# A nanobody against a phage metallopeptidase domain

The target was a phage metallopeptidase domain-containing protein from bacteria.

Target sequence: MPDIVIDVLRPGRGHRHVVRKRDVEAFIELIPDWAELSRGLSAVILDEGGDCDGYYAAGRVIAICAFERDLVVDRDAEYVRAHAGIFERLGVETEPHAEGALVHFTRGTARAFLLLHVFLHELGHHVDRMTTRSRHDCARGEPFAEAFAFELEERVRAAYFRKIGLD

Starting nanobody, numbered sequentially along the chain: EVQLVESGGGLVQAGGSLRLSCAASGRIPSNSIIGWFRQAPGKERTFVARIRWSSGSTYYADSVKGRFTISRDNAKNTVYLQMNSLKPEDTAIYYCAATQPIGGKSSETYWGQGTQVTVSS

Predicted structure:
Amino acid sequence: MPDIVIDVLRPGRGHRHVVRKRDVEAFIELIPDWAELSRGLSAVILDEGGDCDGYYAAGRVIAICAFERDLVVDRDAEYVRAHAGIFERLGVETEPHAEGALVHFTRGTARAFLLLHVFLHELGHHVDRMTTRSRHDCARGEPFAEAFAFELEERVRAAYFRKIGLD
Amino acid sequence: EVQLVESGGGLVQAGGSLRLSCAASGRIPSNSIIGWFRQAPGKERTFVARIRWSSGSTYYADSVKGRFTISRDNAKNTVYLQMNSLKPEDTAIYYCAATQPIGGKSSETYWGQGTQVTVSS
Repeated sequence: MPDIVIDVLRPGRGHRHVVRKRDVEAFIELIPDWAELSRGLSAVILDEGGDCDGYYAAGRVIAICAFERDLVVDRDAEYVRAHAGIFERLGVETEPHAEGALVHFTRGTARAFLLLHVFLHELGHHVDRMTTRSRHDCARGEPFAEAFAFELEERVRAAYFRKIGLD
Repeated sequence: EVQLVESGGGLVQAGGSLRLSCAASGRIPSNSIIGWFRQAPGKERTFVARIRWSSGSTYYADSVKGRFTISRDNAKNTVYLQMNSLKPEDTAIYYCAATQPIGGKSSETYWGQGTQVTVSS
């Protein structure tokens, strides 16, 4: 019910925003129980690019980062194995090398990945923060956030593709 | 692993200024996000401002834009919050926190002990 604050920051050198404010607005309408899951969230920011695709900051901010301008990222073997399923579901091509793979996105598949996985992962950290009695932010850690992301992606993916109307 | 110590809080009249410091032990990793947060009596801890250690890029809550400035001193491993034009509603315990953002990996947020800021009318 209250509109979430969504702020767009400069993307930084060598990066561009593939997720726009309106993409976030449309995506959250697809999330079941968004009002409850986002309770206490201070903002979503579209942040400059750098070391990661997104993060959940102390103070309850979800950040989705600007993406590499050429849309190709280098990821280690563990990351590629852990995300092979969603890469396949989105049609993202991987090019193996000795230490991992080059992951070849389009603007559309990068946007889908950032929303259907990265945003949901950080939302999982927020849900962890708000439902855990621990003094630590995100006490259940990465396994919880990853499981949350994959479970919610399955519930939302078909509606996402229908919503964007061209895929 | 980063330990944070806040200082600079106190009692000040409305319209006044204070500068908070957050000194970090050890080297701050380049991908760190350092922020200030505050907790008013009976309220949840809320976001005030943050700075990305690598780029110096800043972001502020609407309630403090134009009045507060976050900055860093790399040589001293310290982050500052310059608070100007203080209002009674700025009264809170102010916390410094450090987060290492890792895509697909959680990092723990390290909190300082907090420093009280009281703004009297």

All structures and binding effects here were predicted from computer models, and none was measured.

## CDR2 and the neighboring loops

We began with I33L, S55G and Y59I together. The binder's I33 rested on target Y55, S55 hydrogen-bonded to target E48, and Y59 lay against target D7, L9 and I45, hydrogen-bonding to D7. The binder with these edits was predicted to badly underperform the incumbent, our starting design. No reliable pose emerged, so we could not apportion the loss.

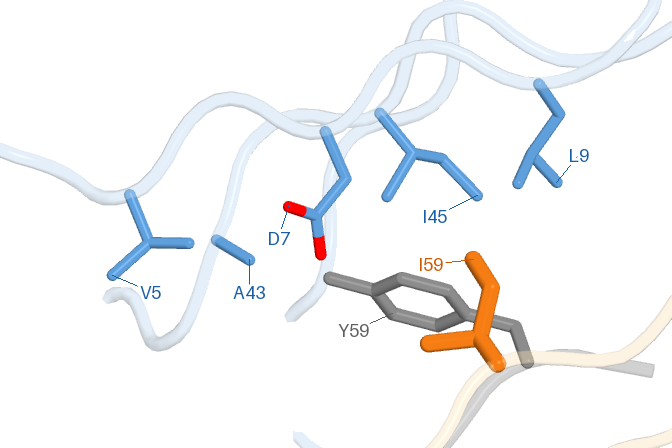
Y59I near target D7, L9 and I45, with the old side chain gray, the new one orange and target residues blue. Throughout, dashed lines are the polar contacts of just the one model drawn; the text follows the consensus of the predictions, so the two can differ.

Next came S57T, Y59F and I102Y. Besides Y59, these altered S57, hydrogen-bonded to target E48, and I102, which grazed target C52 and G54. On this prediction, the edits would make binding much weaker. Again the pose was uncertain. Both variants removed Y59's hydroxyl, making its bond to D7 a suspect, though neither tested it alone.

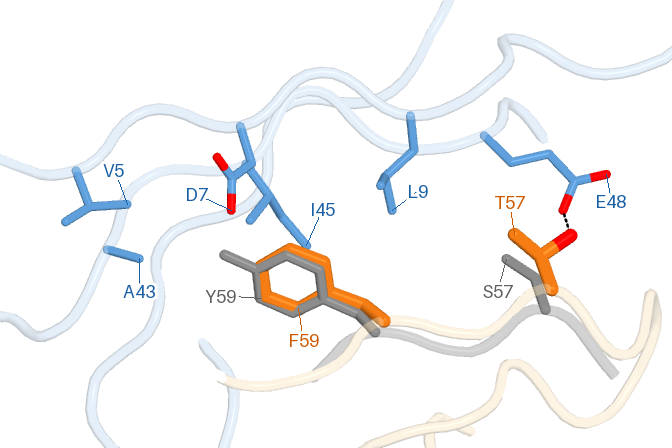
Y59F and S57T near target D7, L9, I45 and E48.

## CDR3 and the edges of its site

Then we combined G104W, K105L and T109F. G104 brushed target E142, K105 hydrogen-bonded to it through the backbone, and T109 met target A58 and D137. Scoring placed this variant far above the incumbent in predicted binding, and all three edits were carried forward.

The pose shifted. W104 lay against target D51, C52, R75 and Y79, forming backbone hydrogen bonds with D53 and G54. L105 reached target V118 and H121, while F109 covered Y56, A57, A58 and D137. The binder's T99 also engaged target Y55 and A58. Larger nonpolar side chains probably buried more surface, but the credit belonged to the trio.

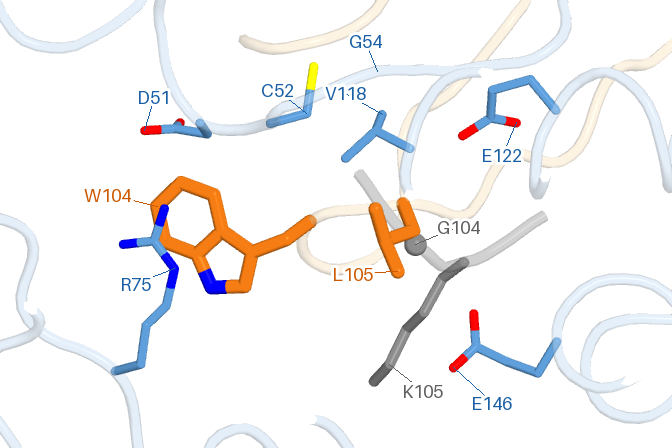
K105L and G104W near target C52, R75 and V118, with the old binder laid onto the new pose.

The next variant carried Y59L, P101W and S107F. Y59 still held its patch around target D7, P101 touched target C52 and Y55, and S107 hydrogen-bonded to the backbone of target Y56. This variant was expected to show far weaker binding than the incumbent. The model found no convincing placement. Lost hydroxyls or crowding from two large rings could have been responsible.

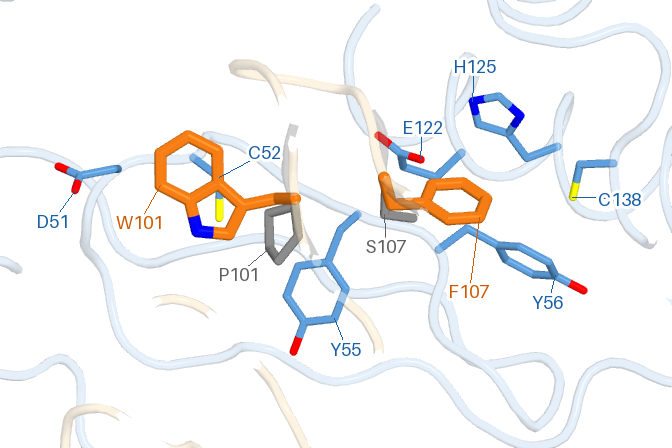
S107F and P101W near target C52, Y55 and Y56.

Q100E changed a residue with no consistent target contact. After this edit, the predicted affinity was higher, and we kept it. E100 made no lasting contact either, and the binder's R52 lost a hydrogen bond to the backbone of target E48. The contacts did not explain the gain.

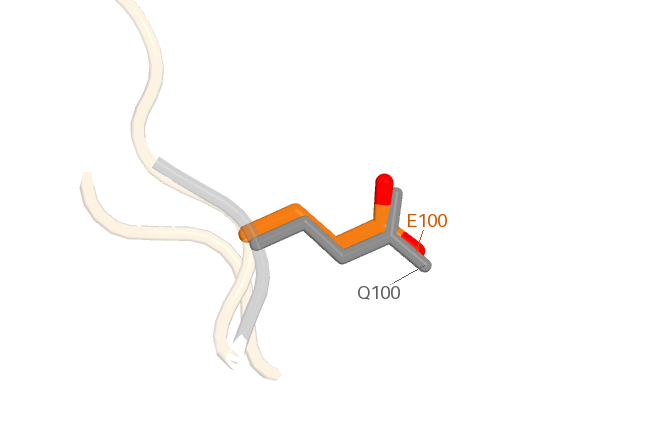
Q100E, with no target residue close enough to draw.

F109R replaced the ring covering target Y56, A57, A58 and D137. Where this edit was made, the modelled affinity was about the same, so F109 stayed. Arginine kept those neighbors and added target C138, a hydrogen bond to the Y56 backbone and a salt bridge with D137. The cost of stripping water from a charged group may have offset these additions.

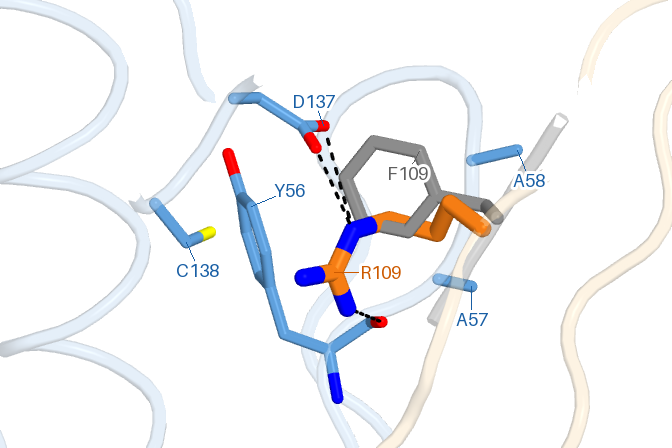
F109R beside target Y56, A58, D137 and C138.

## CDR1 and the length of CDR3

We then tried N31H, I33Y and S106K. N31 skimmed target D51, I33 sat on target Y55, and S106 leaned on target E142. The binder with these edits was predicted to fall far short of the incumbent. Each new residue kept essentially the same partner, leaving the drop unexplained.

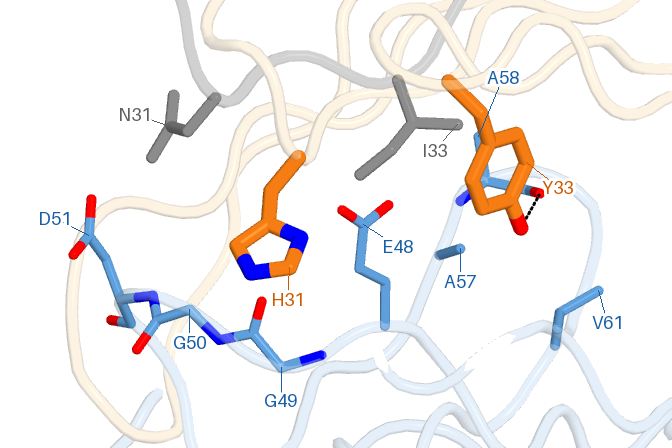
I33Y and N31H near target E48, D51 and A57.

F109Y added a hydroxyl to the ring over target Y56, A57, A58 and D137. On this prediction, it would make binding weaker. Tyrosine reached target C138 and hydrogen-bonded to the Y56 backbone, while the binder's T99 lost contact with target Y55. Perhaps the longer rigid side chain fitted less comfortably than flexible arginine had.

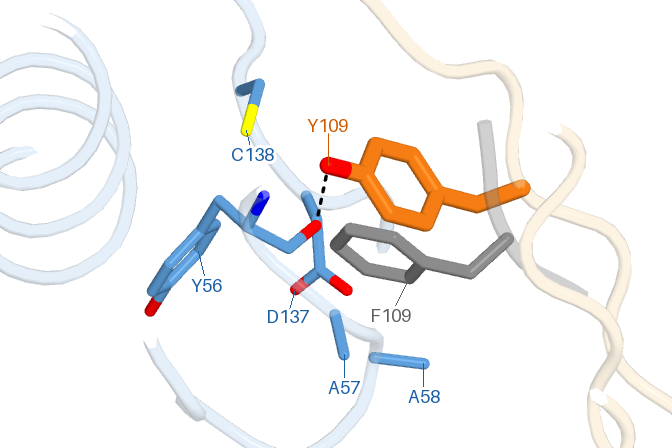
F109Y beside target Y56, A58, D137 and C138.

I33M, L105M and S107N came together. I33 touched target Y55, L105 met target V118 and H121, and S107 bonded to the target's Y56 backbone. Scoring put their predicted binding far below the incumbent's. Those contacts survived, and M105 added target Y79, H117 and a backbone hydrogen bond to H121. However, the binder's T99 and P101 both left target Y55, suggesting a poorer seat for the loop.

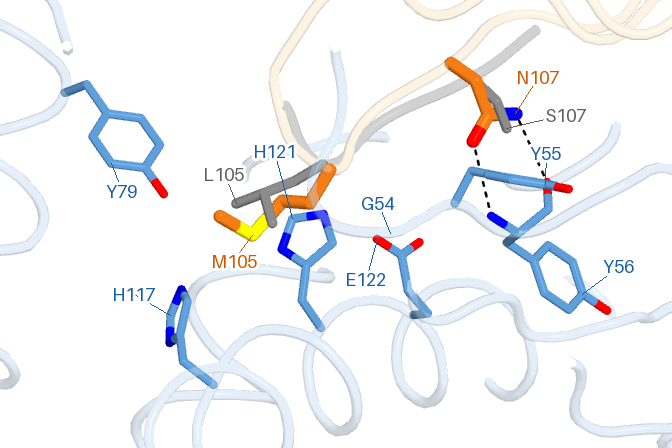
L105M and S107N near target Y56, Y79, H117 and H121.

S106R lengthened the side chain resting on target E142. This variant was expected to bind about on par with the incumbent and was set aside. Arginine retained E142 and formed a salt bridge with target E78, and the framework gained contacts with target R39 and S42. Meanwhile, the binder's T99 lost its hold on target Y55, A57 and A58. Gains and losses plausibly cancelled.

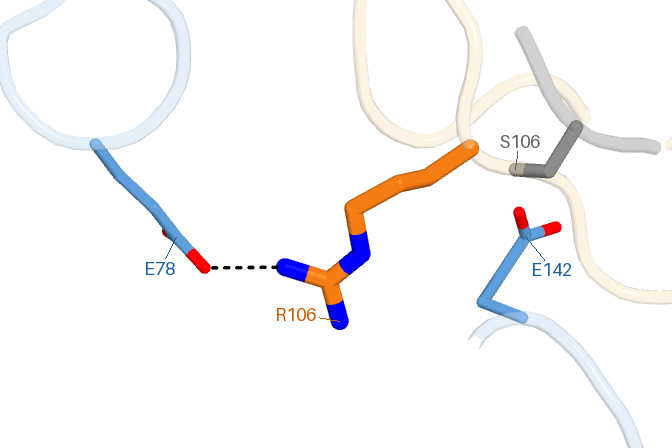
R106 from the S106R edit, with target E78 and E142.

F109H put a smaller, polar ring in place of the one against target Y56, A57, A58 and D137. After this edit, the computed affinity was higher, making this variant the incumbent. Histidine retained all those contacts and hydrogen-bonded to D137 and to the backbones of both Y56 and A58. Arginine and tyrosine had also bonded to Y56, so the advantage likely came from satisfying the other partners with a compact ring.

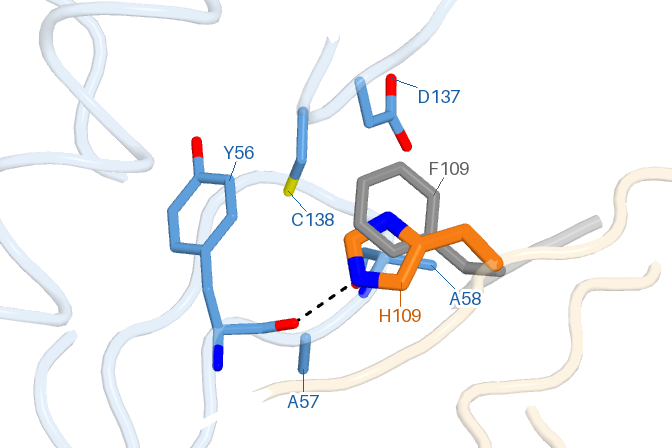
F109H beside target Y56, A57, A58 and D137.

## CDR2 around target D47 and E48

S57V replaced a serine that by now only grazed target E48. With this edit, the predicted affinity was essentially preserved, and we retained serine. Valine touched target R10, apparently too peripheral a contact to matter.

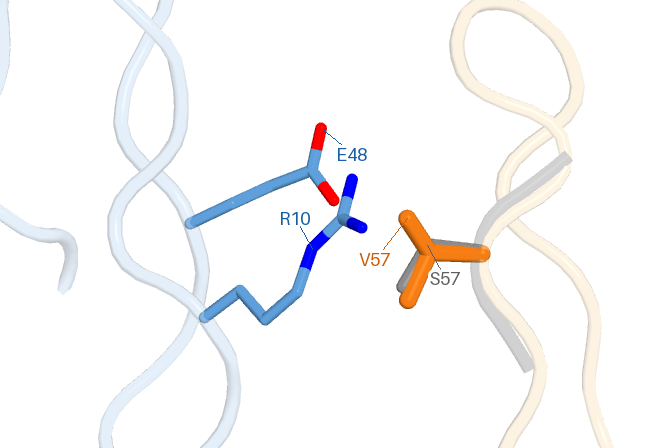
S57V near target R10 and E48.

R52N removed an arginine that lay against target E48 and formed salt bridges with both D47 and E48. The binder with R52N was predicted to roughly match the incumbent, which stayed. Asparagine hardly reached E48. The bridges may have contributed little overall, as often happens when water competes for charged groups.

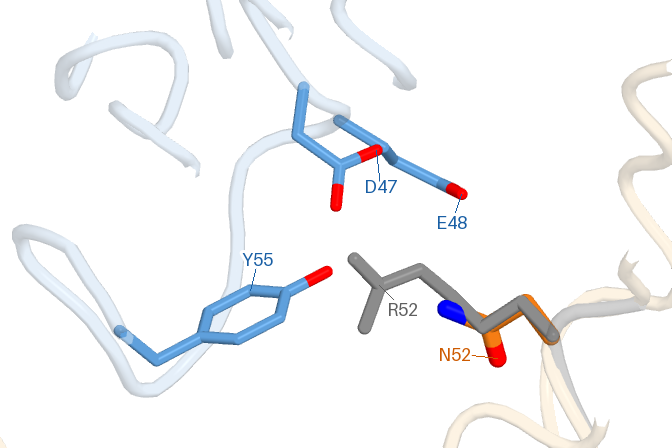
R52N near target D47, E48 and Y55.

S57A took the hydroxyl off that serine at the fringe of target E48. On this prediction, binding would be little different, and the edit was dropped. Alanine remained just as marginal. Together with valine, it suggested a position tolerant of small side chains.

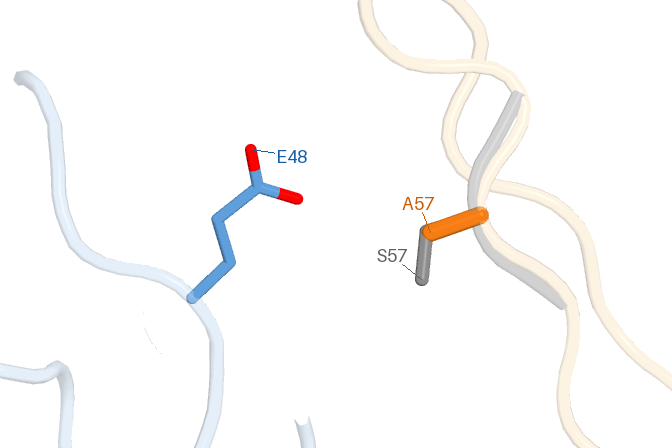
S57A near target E48.

S55F changed the binder serine that hydrogen-bonded to target E48. Scoring placed it below the incumbent in predicted binding. Phenylalanine lay against E48 without that bond, and a nonpolar ring was probably a poor substitute for a hydroxyl beside a carboxylate.

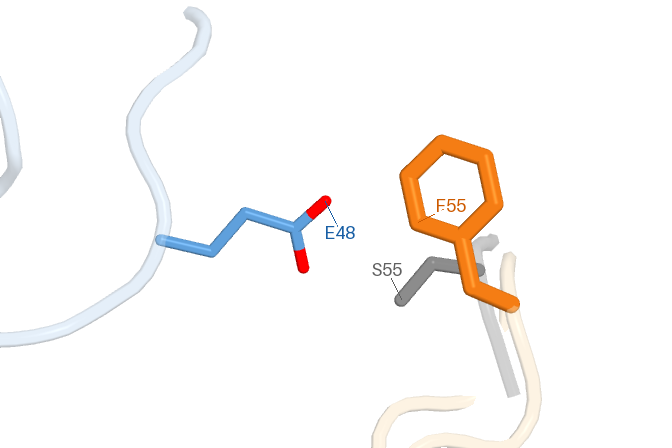
S55F beside target E48.

## The CDR3 tip and CDR1

G103R added a long side chain where glycine had lightly touched target D51 and C52. This variant was expected to bind far more weakly than the incumbent. Arginine formed a salt bridge with target D76, and P101 gained target C52, but the binder's W104 lost its packing with target D53, and W111 lost target G59. Glycine may have allowed a backbone shape that seated the loop.

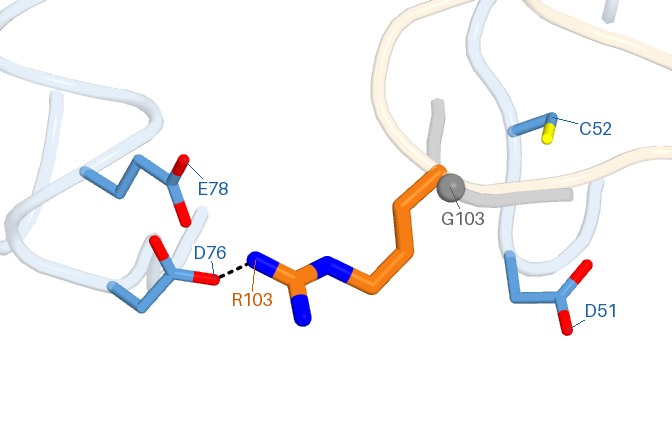
G103R near target D51, C52, D76 and E78.

W104Y shrank the ring lying against target D51, C52, D53, R75 and Y79, at the residue bonded through its backbone to D53 and G54. After this edit, the predicted affinity was about the same, so tryptophan stayed. Tyrosine kept the backbone bonds and the packing with R75 and Y79, which may have been the essentials. The binder's L105 also reached target Y79, and S57 bonded to target E48, possibly compensating for the smaller ring.

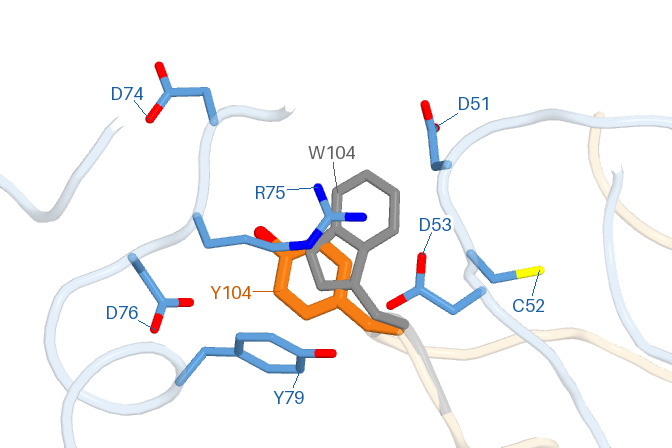
W104Y near target D53, R75 and Y79.

I33Y, now alone, replaced the isoleucine on target Y55. Where this edit was made, the modelled affinity fell. Tyrosine kept Y55 and hydrogen-bonded to target D47, while the binder's R52 lost its bridge to D47. Since R52N had been tolerated, that loss seemed an insufficient explanation, and the ring's bulk may have mattered. The edit could thus have contributed to the earlier drop with N31H and S106K.

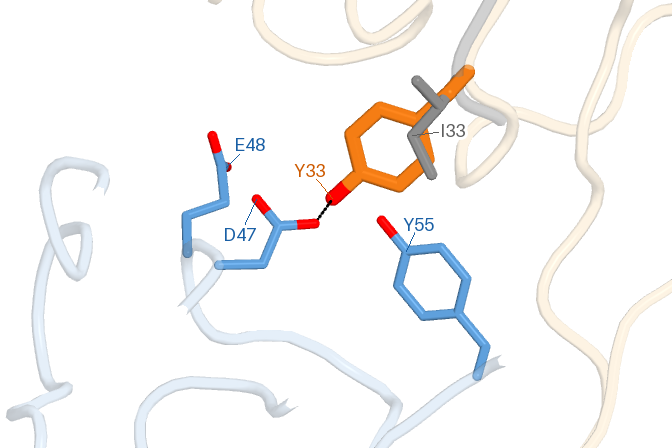
I33Y near target D47, E48 and Y55.

## The whole interface

The best design carried Q100E, G104W, K105L and T109H. It was predicted to bind far better than the start, with a confidently modelled interface.

Its sequence: EVQLVESGGGLVQAGGSLRLSCAASGRIPSNSIIGWFRQAPGKERTFVARIRWSSGSTYYADSVKGRFTISRDNAKNTVYLQMNSLKPEDTAIYYCAATEPIGWLSSEHYWGQGTQVTVSS

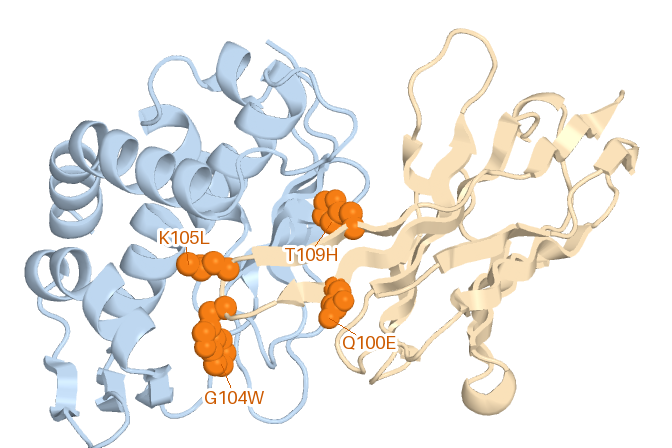
The final complex, with the target pale blue, the binder pale orange and side chains that differ from the start as orange spheres.

The predictions favored a CDR3 seated along target D51 to A58. That meant tryptophan or tyrosine at 104 against target R75 and Y79, and a compact polar ring, histidine, at 109 to bond with the target's backbone and D137. Nonpolar L105 met target V118 and H121, while S107 bonded to target Y56, though neither was tested alone. Glutamate was preferred to glutamine at 100 for unclear reasons.

Outside CDR3, the models favored keeping I33 on target Y55 and the S55 hydroxyl beside target E48. Y59 also looked worth preserving, with the caveat that it was only ever changed alongside other residues. Positions 52, 57 and 106 tolerated their single edits. The predictions argued against arginine in place of G103, large rings at 33 and 55, and tyrosine at 109. New salt bridges to this target's acidic residues brought no predicted gain, so fit appeared to matter more than added positive charge.